Design review of a minibinder against a VOC family protein

The target is a VOC family protein from Pseudomonadota, possibly one domain of it.

Target sequence: MSLSVLLFCTDLEQTRRFYSEILGFDVVDLNTSSFRAIKGRATDSFGGGSQITSKSASHILFTSQDLWRTAPQLSGTIYLTIDDIDDYFRAVKEHVNIAWTLQDMPYGTREFAIRDCNGYYLAFVQGDA

Starting binder: GRPLTDKEKLRELARYLKENDEVVVPMPGGRPIVLSSNSKPDDFSDEELKAAAVVYDLLVANQ

Predicted structure:
Amino acid sequence: MSLSVLLFCTDLEQTRRFYSEILGFDVVDLNTSSFRAIKGRATDSFGGGSQITSKSASHILFTSQDLWRTAPQLSGTIYLTIDDIDDYFRAVKEHVNIAWTLQDMPYGTREFAIRDCNGYYLAFVQGDA
Amino acid sequence: GRPLTDKEKLRELARYLKENDEVVVPMPGGRPIVLSSNSKPDDFSDEELKAAAVVYDLLVANQ
């Protein structure tokens, strides 16, 4: 299953850099006003890539086309399942706006969340083995 | 050739998406829509079809 979500951003380049340089997503341009940010794939991991590609990848499509006629907003949180959440949290926590810190939630997940450069909430959740 | 309508773009997007693919589009003031290989134009409002057409433009027309 490939899950993608389409989000609006007013500053495409700022958003591209945030996702690629801060969050470590793979970024692929779609056109001059949009790109895809992919979590869960590793470049040049051909042998190791089979393990990564056997898990769900999270895709976010960003566009600067103003379909919504409002500032970037979402009345919810985007949930992304990842591996090795403790290592990832350690890598990003000093560089992002933490919405809630890494913890075991009462509903049974281990997760943390950030607020991205547009104000979207992203929650990262530990995937199953 | 004429330009595709929003409904035609949705149909082509549904053909492009694999059986397990989903594209979520948040909508202003409403619930998000989910686009998949099973999506049909009659399930969506005109505003939702406009959003789906943009997804078609991003994923299919740029190929």

All structures and binding outcomes here are computed predictions, and none has been measured.

Trial 1 changes the binder's valine 54 to tryptophan and asparagine 62 to isoleucine, which sharply lowers predicted affinity. In the starting binder's second helix, Val54 rests against target Leu67 and Asn62 hydrogen-bonds to the backbone of target Leu30. The variant has no reliable bound pose, so neither mutation can be singled out. The starting binder remains the working design.

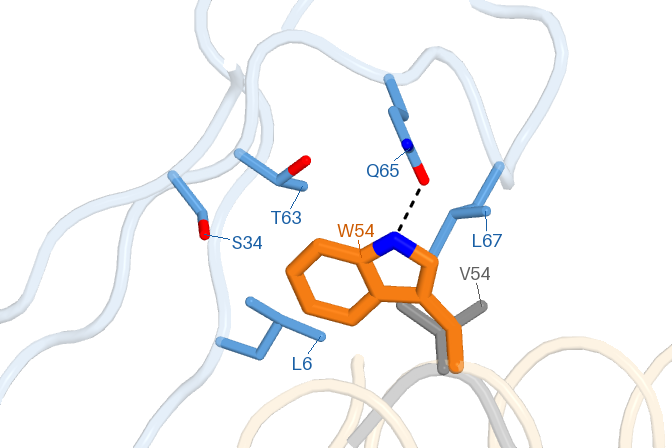
Valine 54 to tryptophan, with the old side chain gray, the new one orange, and target Leu6, Thr63, Gln65 and Leu67 blue. These views use one predicted model apiece and draw its polar contacts as dashes; the text follows the consensus of the predictions, so the two can differ.

Trial 2 changes aspartate 21 to threonine and valine 23 to methionine, and there is reason to expect much weaker binding. Binder Asp21, in a loop, originally grazes target Ser2, while Val23, in the binder's first strand, lies against target Ser4. The variant cannot be placed with confidence, leaving the cause open.

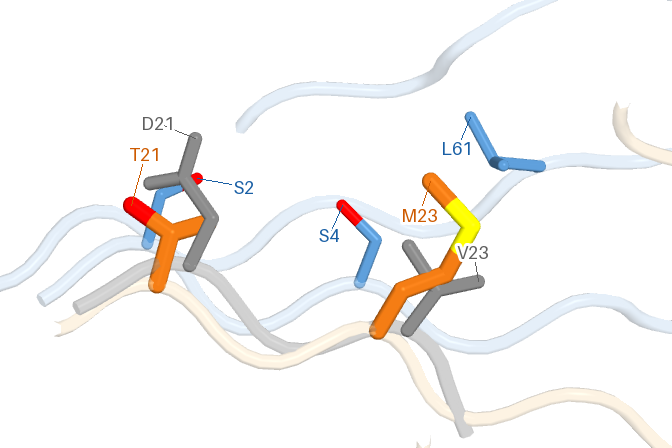
Aspartate 21 to threonine and valine 23 to methionine, overlaid on the earlier pose beside target Ser2, Ser4 and Leu61.

In trial 3, what asparagine 20 to tryptophan and valine 23 to glutamate produce is far weaker predicted binding. The original residues touch target Met1 and Ser4 respectively, and the new contacts are uncertain. Partly burying a charge at position 23 could be costly, but so could the bulky ring in the loop.

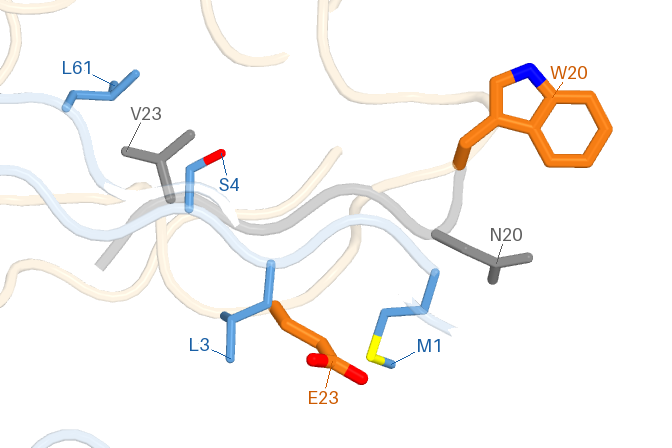
Asparagine 20 to tryptophan and valine 23 to glutamate, overlaid on the earlier pose beside target Met1, Leu3 and Ser4.

Trial 4 changes valine 24 and leucine 58 to alanine. Versus the working design, this variant is probably the weaker binder. Binder Val24 pairs its backbone with target Ser4 and Leu6 and contacts target Val5, while binder Leu58 meets target Ser34. No dependable pose emerges, but trimming both side chains plausibly removes useful packing.

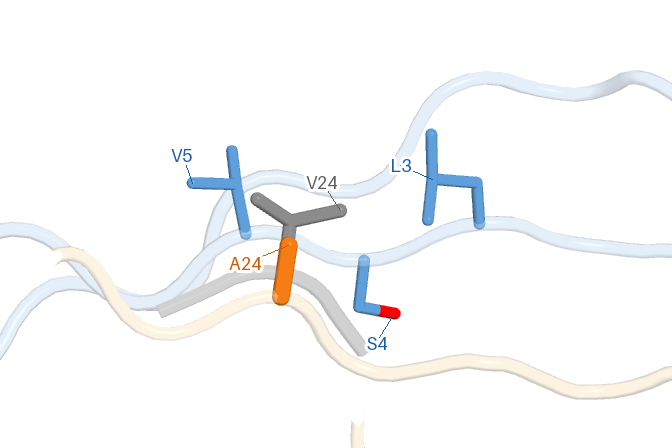
Valine 24 to alanine, with target Leu3, Ser4 and Val5.

Trial 5, valine 24 to threonine with valine 25 to alanine, is predicted to underperform the working design by a wide margin. These strand valines cover target Val5 and Leu6. The variant's placement is unresolved, though a hydroxyl and a shorter side chain may be poor partners for those nonpolar residues.

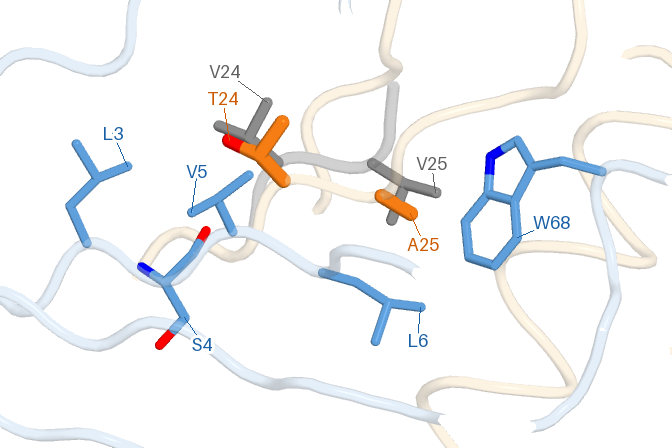
Valine 24 to threonine and valine 25 to alanine, overlaid on the earlier pose beside target Val5, Leu6 and Trp68.

In trial 6, once aspartate 21 is changed to serine and valine 54 to isoleucine, the binder is expected to hold the target more loosely. The old residues brush target Ser2 and contact target Leu67 respectively. Without a trustworthy new pose, the contacts do not explain the loss.

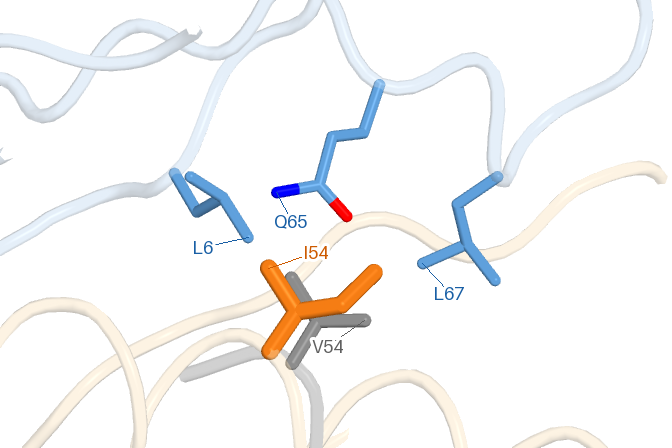
Valine 54 to isoleucine, with target Leu6, Gln65 and Leu67.

Trial 7 changes valine 25 to leucine and asparagine 62 to serine, which greatly lowers computed affinity. At stake are the strand's packing against target Leu6 and the helix's hydrogen bond to target Leu30. The modelled complex is too uncertain to show what becomes of either.

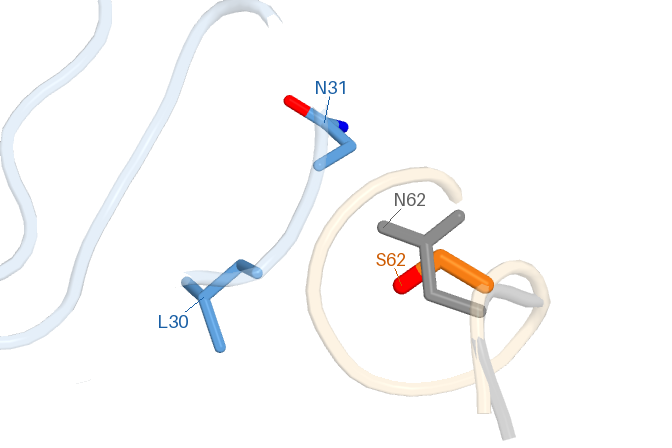
Asparagine 62 to serine, overlaid on the earlier pose beside target Leu30 and Asn31.

Trial 8 changes valine 54 to phenylalanine, and there is reason to expect much stronger binding. Where valine reaches only target Leu67, the ring also contacts target Leu6, Thr63 and Gln65. A large, flat, nonpolar side chain appears to fill space that valine leaves open between the target's strands and loop. This mutation alone accounts for the gain, and it enters the working design.

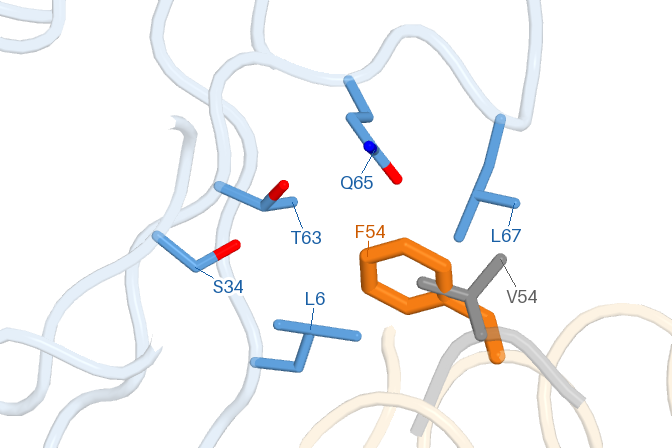
Valine 54 to phenylalanine, with target Leu6, Thr63, Gln65 and Leu67.

In trial 9, valine 24 to isoleucine and proline 26 to leucine produce weaker predicted binding. Binder Ile24 keeps the backbone pairing and the contact with target Val5, and adds target Leu3. Binder Leu26 settles against target Leu7, where proline lightly touches target Leu6, Leu7 and Trp68. The added packing does not explain the loss, though proline's rigidity may be missed.

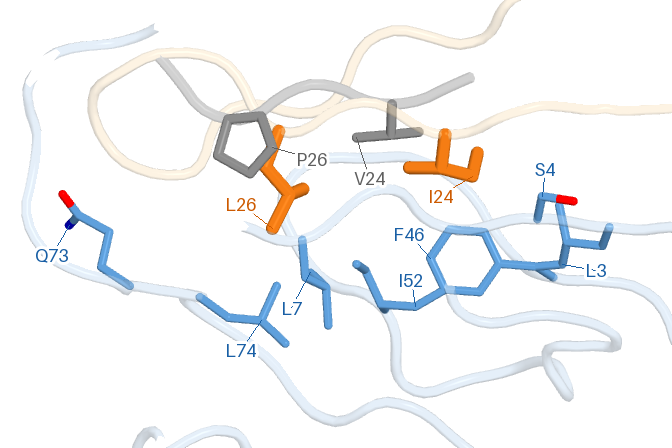
Valine 24 to isoleucine and proline 26 to leucine, with target Leu3, Ser4, Leu7 and Leu74.

Trial 10 changes asparagine 62 to serine alone. Versus the working design, this is probably about as good a binder. The hydrogen bond to target Leu30 gives way to glancing contact with target Leu30 and Asn31, so that bond seems dispensable. This casts suspicion on binder Leu25 in trial 7, although that variant lacks Phe54. The working design keeps Asn62.

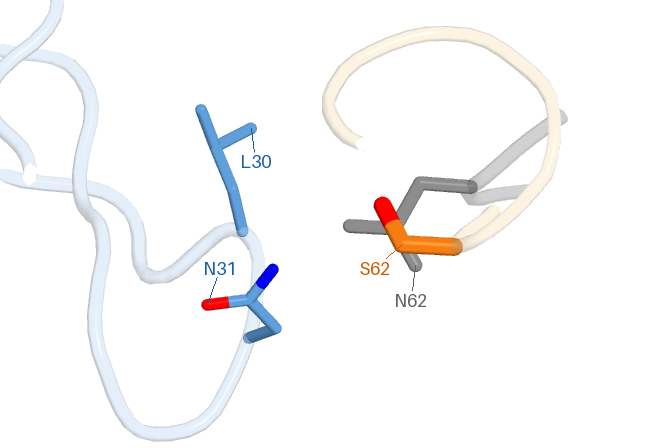
Asparagine 62 to serine, with target Leu30 and Asn31.

Trial 11, glutamate 22 to proline with methionine 27 to tyrosine, underperforms the working design in predicted binding. Binder Glu22 makes backbone hydrogen bonds with target Ser2 and Ser4, and proline, lacking an amide hydrogen, keeps only the link to Ser4. Position 27 skims target Trp68 either way. Nearby, the binder gains packing against target Ser2 and Leu3, but loses packing against target Met1 and Ser4, along with its Asp21 hydrogen bond. Disturbed strand pairing is a likely cause.

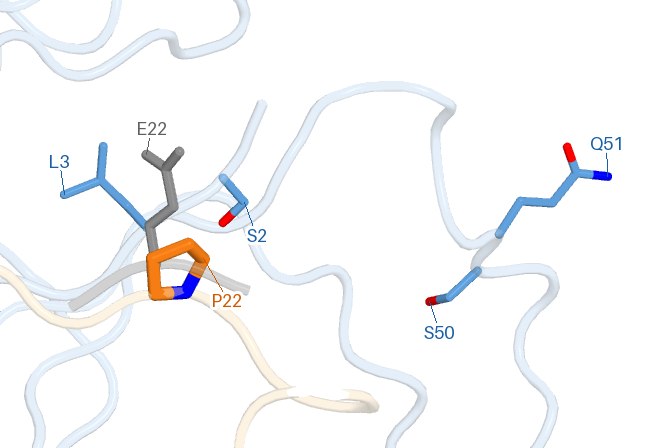
Glutamate 22 to proline, with target Ser2, Leu3, Ser50 and Gln51.

In trial 12, once phenylalanine 54 is changed to tyrosine and leucine 58 to phenylalanine, the binder is predicted to hold far more loosely. Beforehand, binder Phe54 sits among target Leu6, Thr63, Gln65 and Leu67, and binder Leu58 leans on target Leu30. The variant has no convincing pose. A buried hydroxyl or crowding between rings one helical turn apart could be responsible.

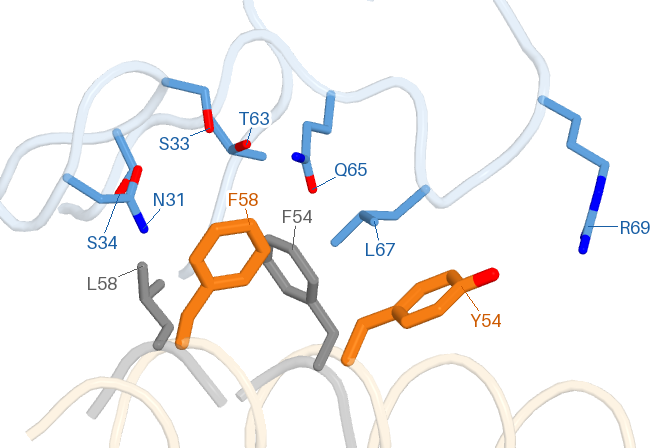
Phenylalanine 54 to tyrosine and leucine 58 to phenylalanine, with target Ser34, Thr63, Gln65 and Leu67.

Trial 13 changes leucine 58 to glutamine, which steeply lowers predicted affinity. Packing against target Leu30 is exchanged for hydrogen bonds to target Asn31 and Ser34. Such bonds replace ones that polar groups already make with water, so they probably fail to repay the lost nonpolar contact.

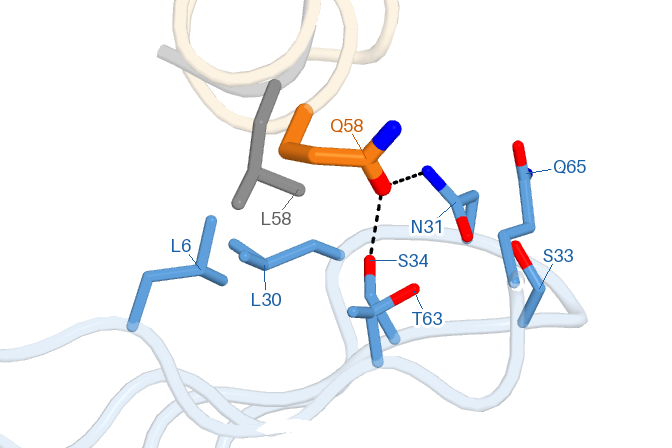
Leucine 58 to glutamine, with target Leu30, Asn31 and Ser34.

Trial 14 changes valine 25 to alanine and glycine 29 to serine, and weaker binding is expected. Binder Val25 contacts target Leu6 and Trp68, whereas alanine hardly reaches Leu6, which binder Pro26 now rests against. Loop position 29 has no lasting target contact in either form. Lost packing is the visible explanation, though an effect on the loop remains possible.

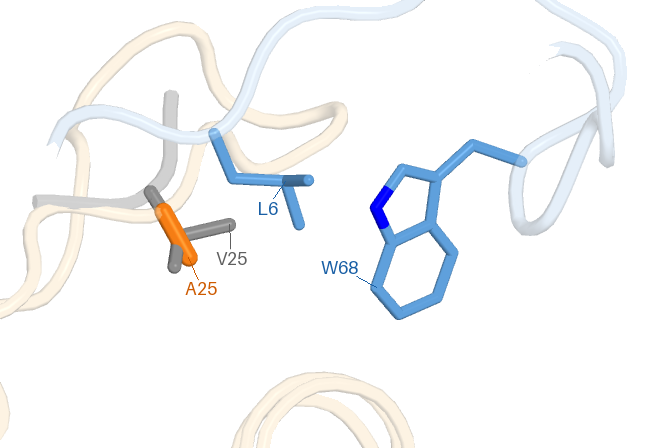
Valine 25 to alanine, with target Leu6 and Trp68.

In trial 15, what valine 25 to leucine and proline 26 to phenylalanine produce is much weaker modelled binding. Binder Leu25 retains target Leu6 but loses Trp68. Binder Phe26 lies against target Val5 and Leu74, replacing proline's faint contacts with target Leu6, Leu7 and Trp68. As in trial 9, the strand's shape may matter more than added nonpolar bulk.

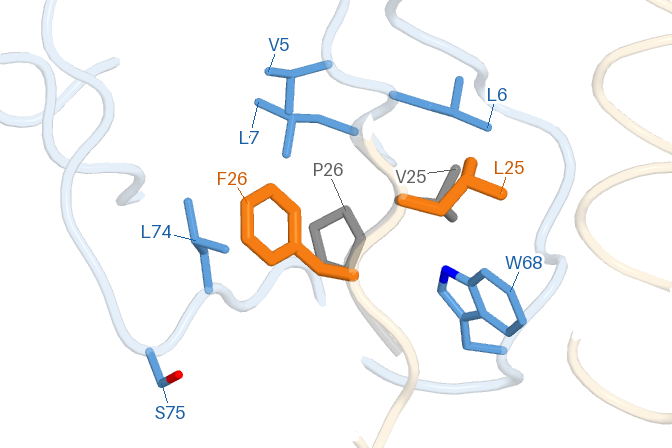
Valine 25 to leucine and proline 26 to phenylalanine, with target Val5, Leu6, Trp68 and Leu74.

Trial 16 changes aspartate 21 to threonine. Against the working design, it is probably the weaker binder. Aspartate hydrogen-bonds to the backbone of target Ser2, which threonine only brushes. Binder Asn20 gains a backbone bond to that serine, apparently without making up the difference.

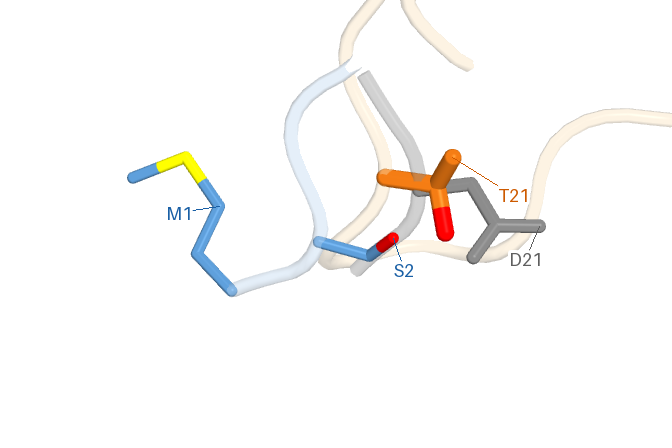
Aspartate 21 to threonine, with target Met1 and Ser2.

Trial 17, proline 32 to phenylalanine with aspartate 57 to glutamate, is predicted to outperform the working design. Neither position touches the target consistently before or after, so contacts do not explain the gain. The binder's own fold may benefit, since phenylalanine generally suits a strand better than proline, and glutamate suits a helix better than aspartate. Both mutations are carried forward.

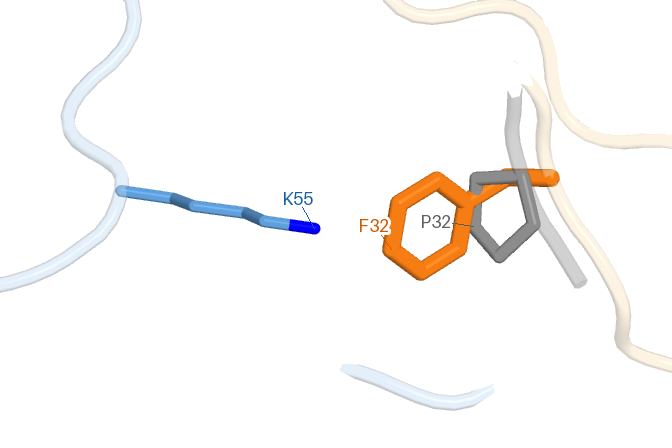
Proline 32 to phenylalanine, with target Lys55.

In trial 18, once phenylalanine 54 is changed to asparagine and leucine 59 to tryptophan, the expected hold on the target is far looser. The mutations remove the ring that contacts target Leu6, Thr63, Gln65 and Leu67 and enlarge the residue against target Leu61. No pose is secure. Losing the ring is a plausible cause given trial 8, but the tryptophan may contribute.

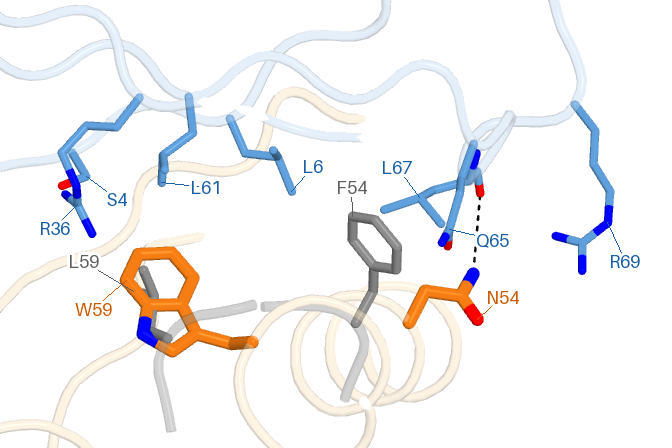
Phenylalanine 54 to asparagine and leucine 59 to tryptophan, with target Leu6, Arg36, Leu61 and Leu67.

Trial 19 changes lysine 40 to asparagine and alanine 51 to leucine, which raises predicted affinity. Binder Ala51 contacts only target Trp68, while leucine extends from the helix to target Leu67 too. Elsewhere, binder Pro26 gains a backbone hydrogen bond to target Trp68 and binder Leu58 gains target Ser34, while binder Val25 and Met27 lose their packing against target Leu6 and Trp68 respectively. Loop position 40 makes no steady contact either way, so better coverage of the target's nonpolar loop is the likelier cause, though it is not isolated. Both mutations are kept.

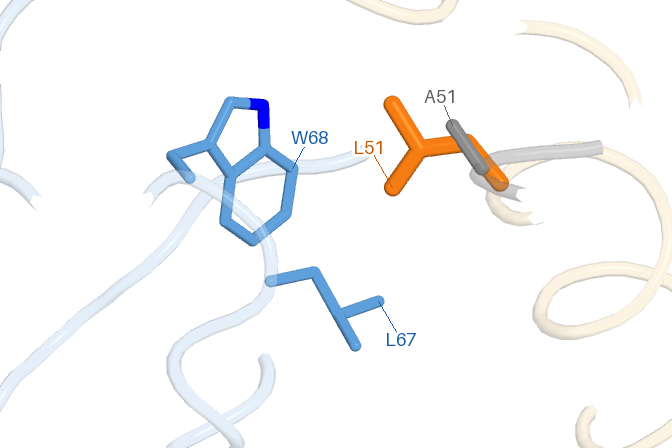
Alanine 51 to leucine, with target Leu67 and Trp68.

The best design overall combines proline 32 to phenylalanine, lysine 40 to asparagine, alanine 51 to leucine, valine 54 to phenylalanine and aspartate 57 to glutamate. It is predicted to bind far better than the start, with a confidently modelled interface.

Final binder: GRPLTDKEKLRELARYLKENDEVVVPMPGGRFIVLSSNSNPDDFSDEELKLAAFVYELLVANQ

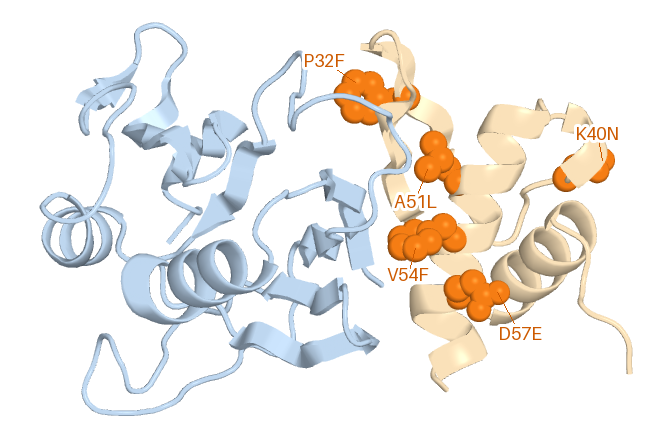
The final complex, with the target pale blue, the binder pale orange and side chains that differ from the start as orange spheres.

The predictions favor a binder strand whose backbone, at positions 22 and 24, pairs with target Ser2, Ser4 and Leu6. They favor aspartate at 21 to hydrogen-bond with target Ser2, valines at 23 through 25, and proline at 26 beside target Trp68 and Leu74, although the strand preferences rest on paired mutations.

On the binder's helix, the clearest preference is phenylalanine at 54, against target Leu6, Thr63, Gln65 and Leu67. Leucines complete this nonpolar face, with 51 on target Leu67 and Trp68, 58 on target Leu30 and Ser34, and 59 on target Leu61. Position 62 accepts asparagine or serine.

The predictions argue against glutamine at 58 and threonine at 21 and, less directly, against proline at 22, resized strand residues, and tyrosine, tryptophan or asparagine at 54. They favor adding nonpolar coverage from the helix while leaving the paired strand intact.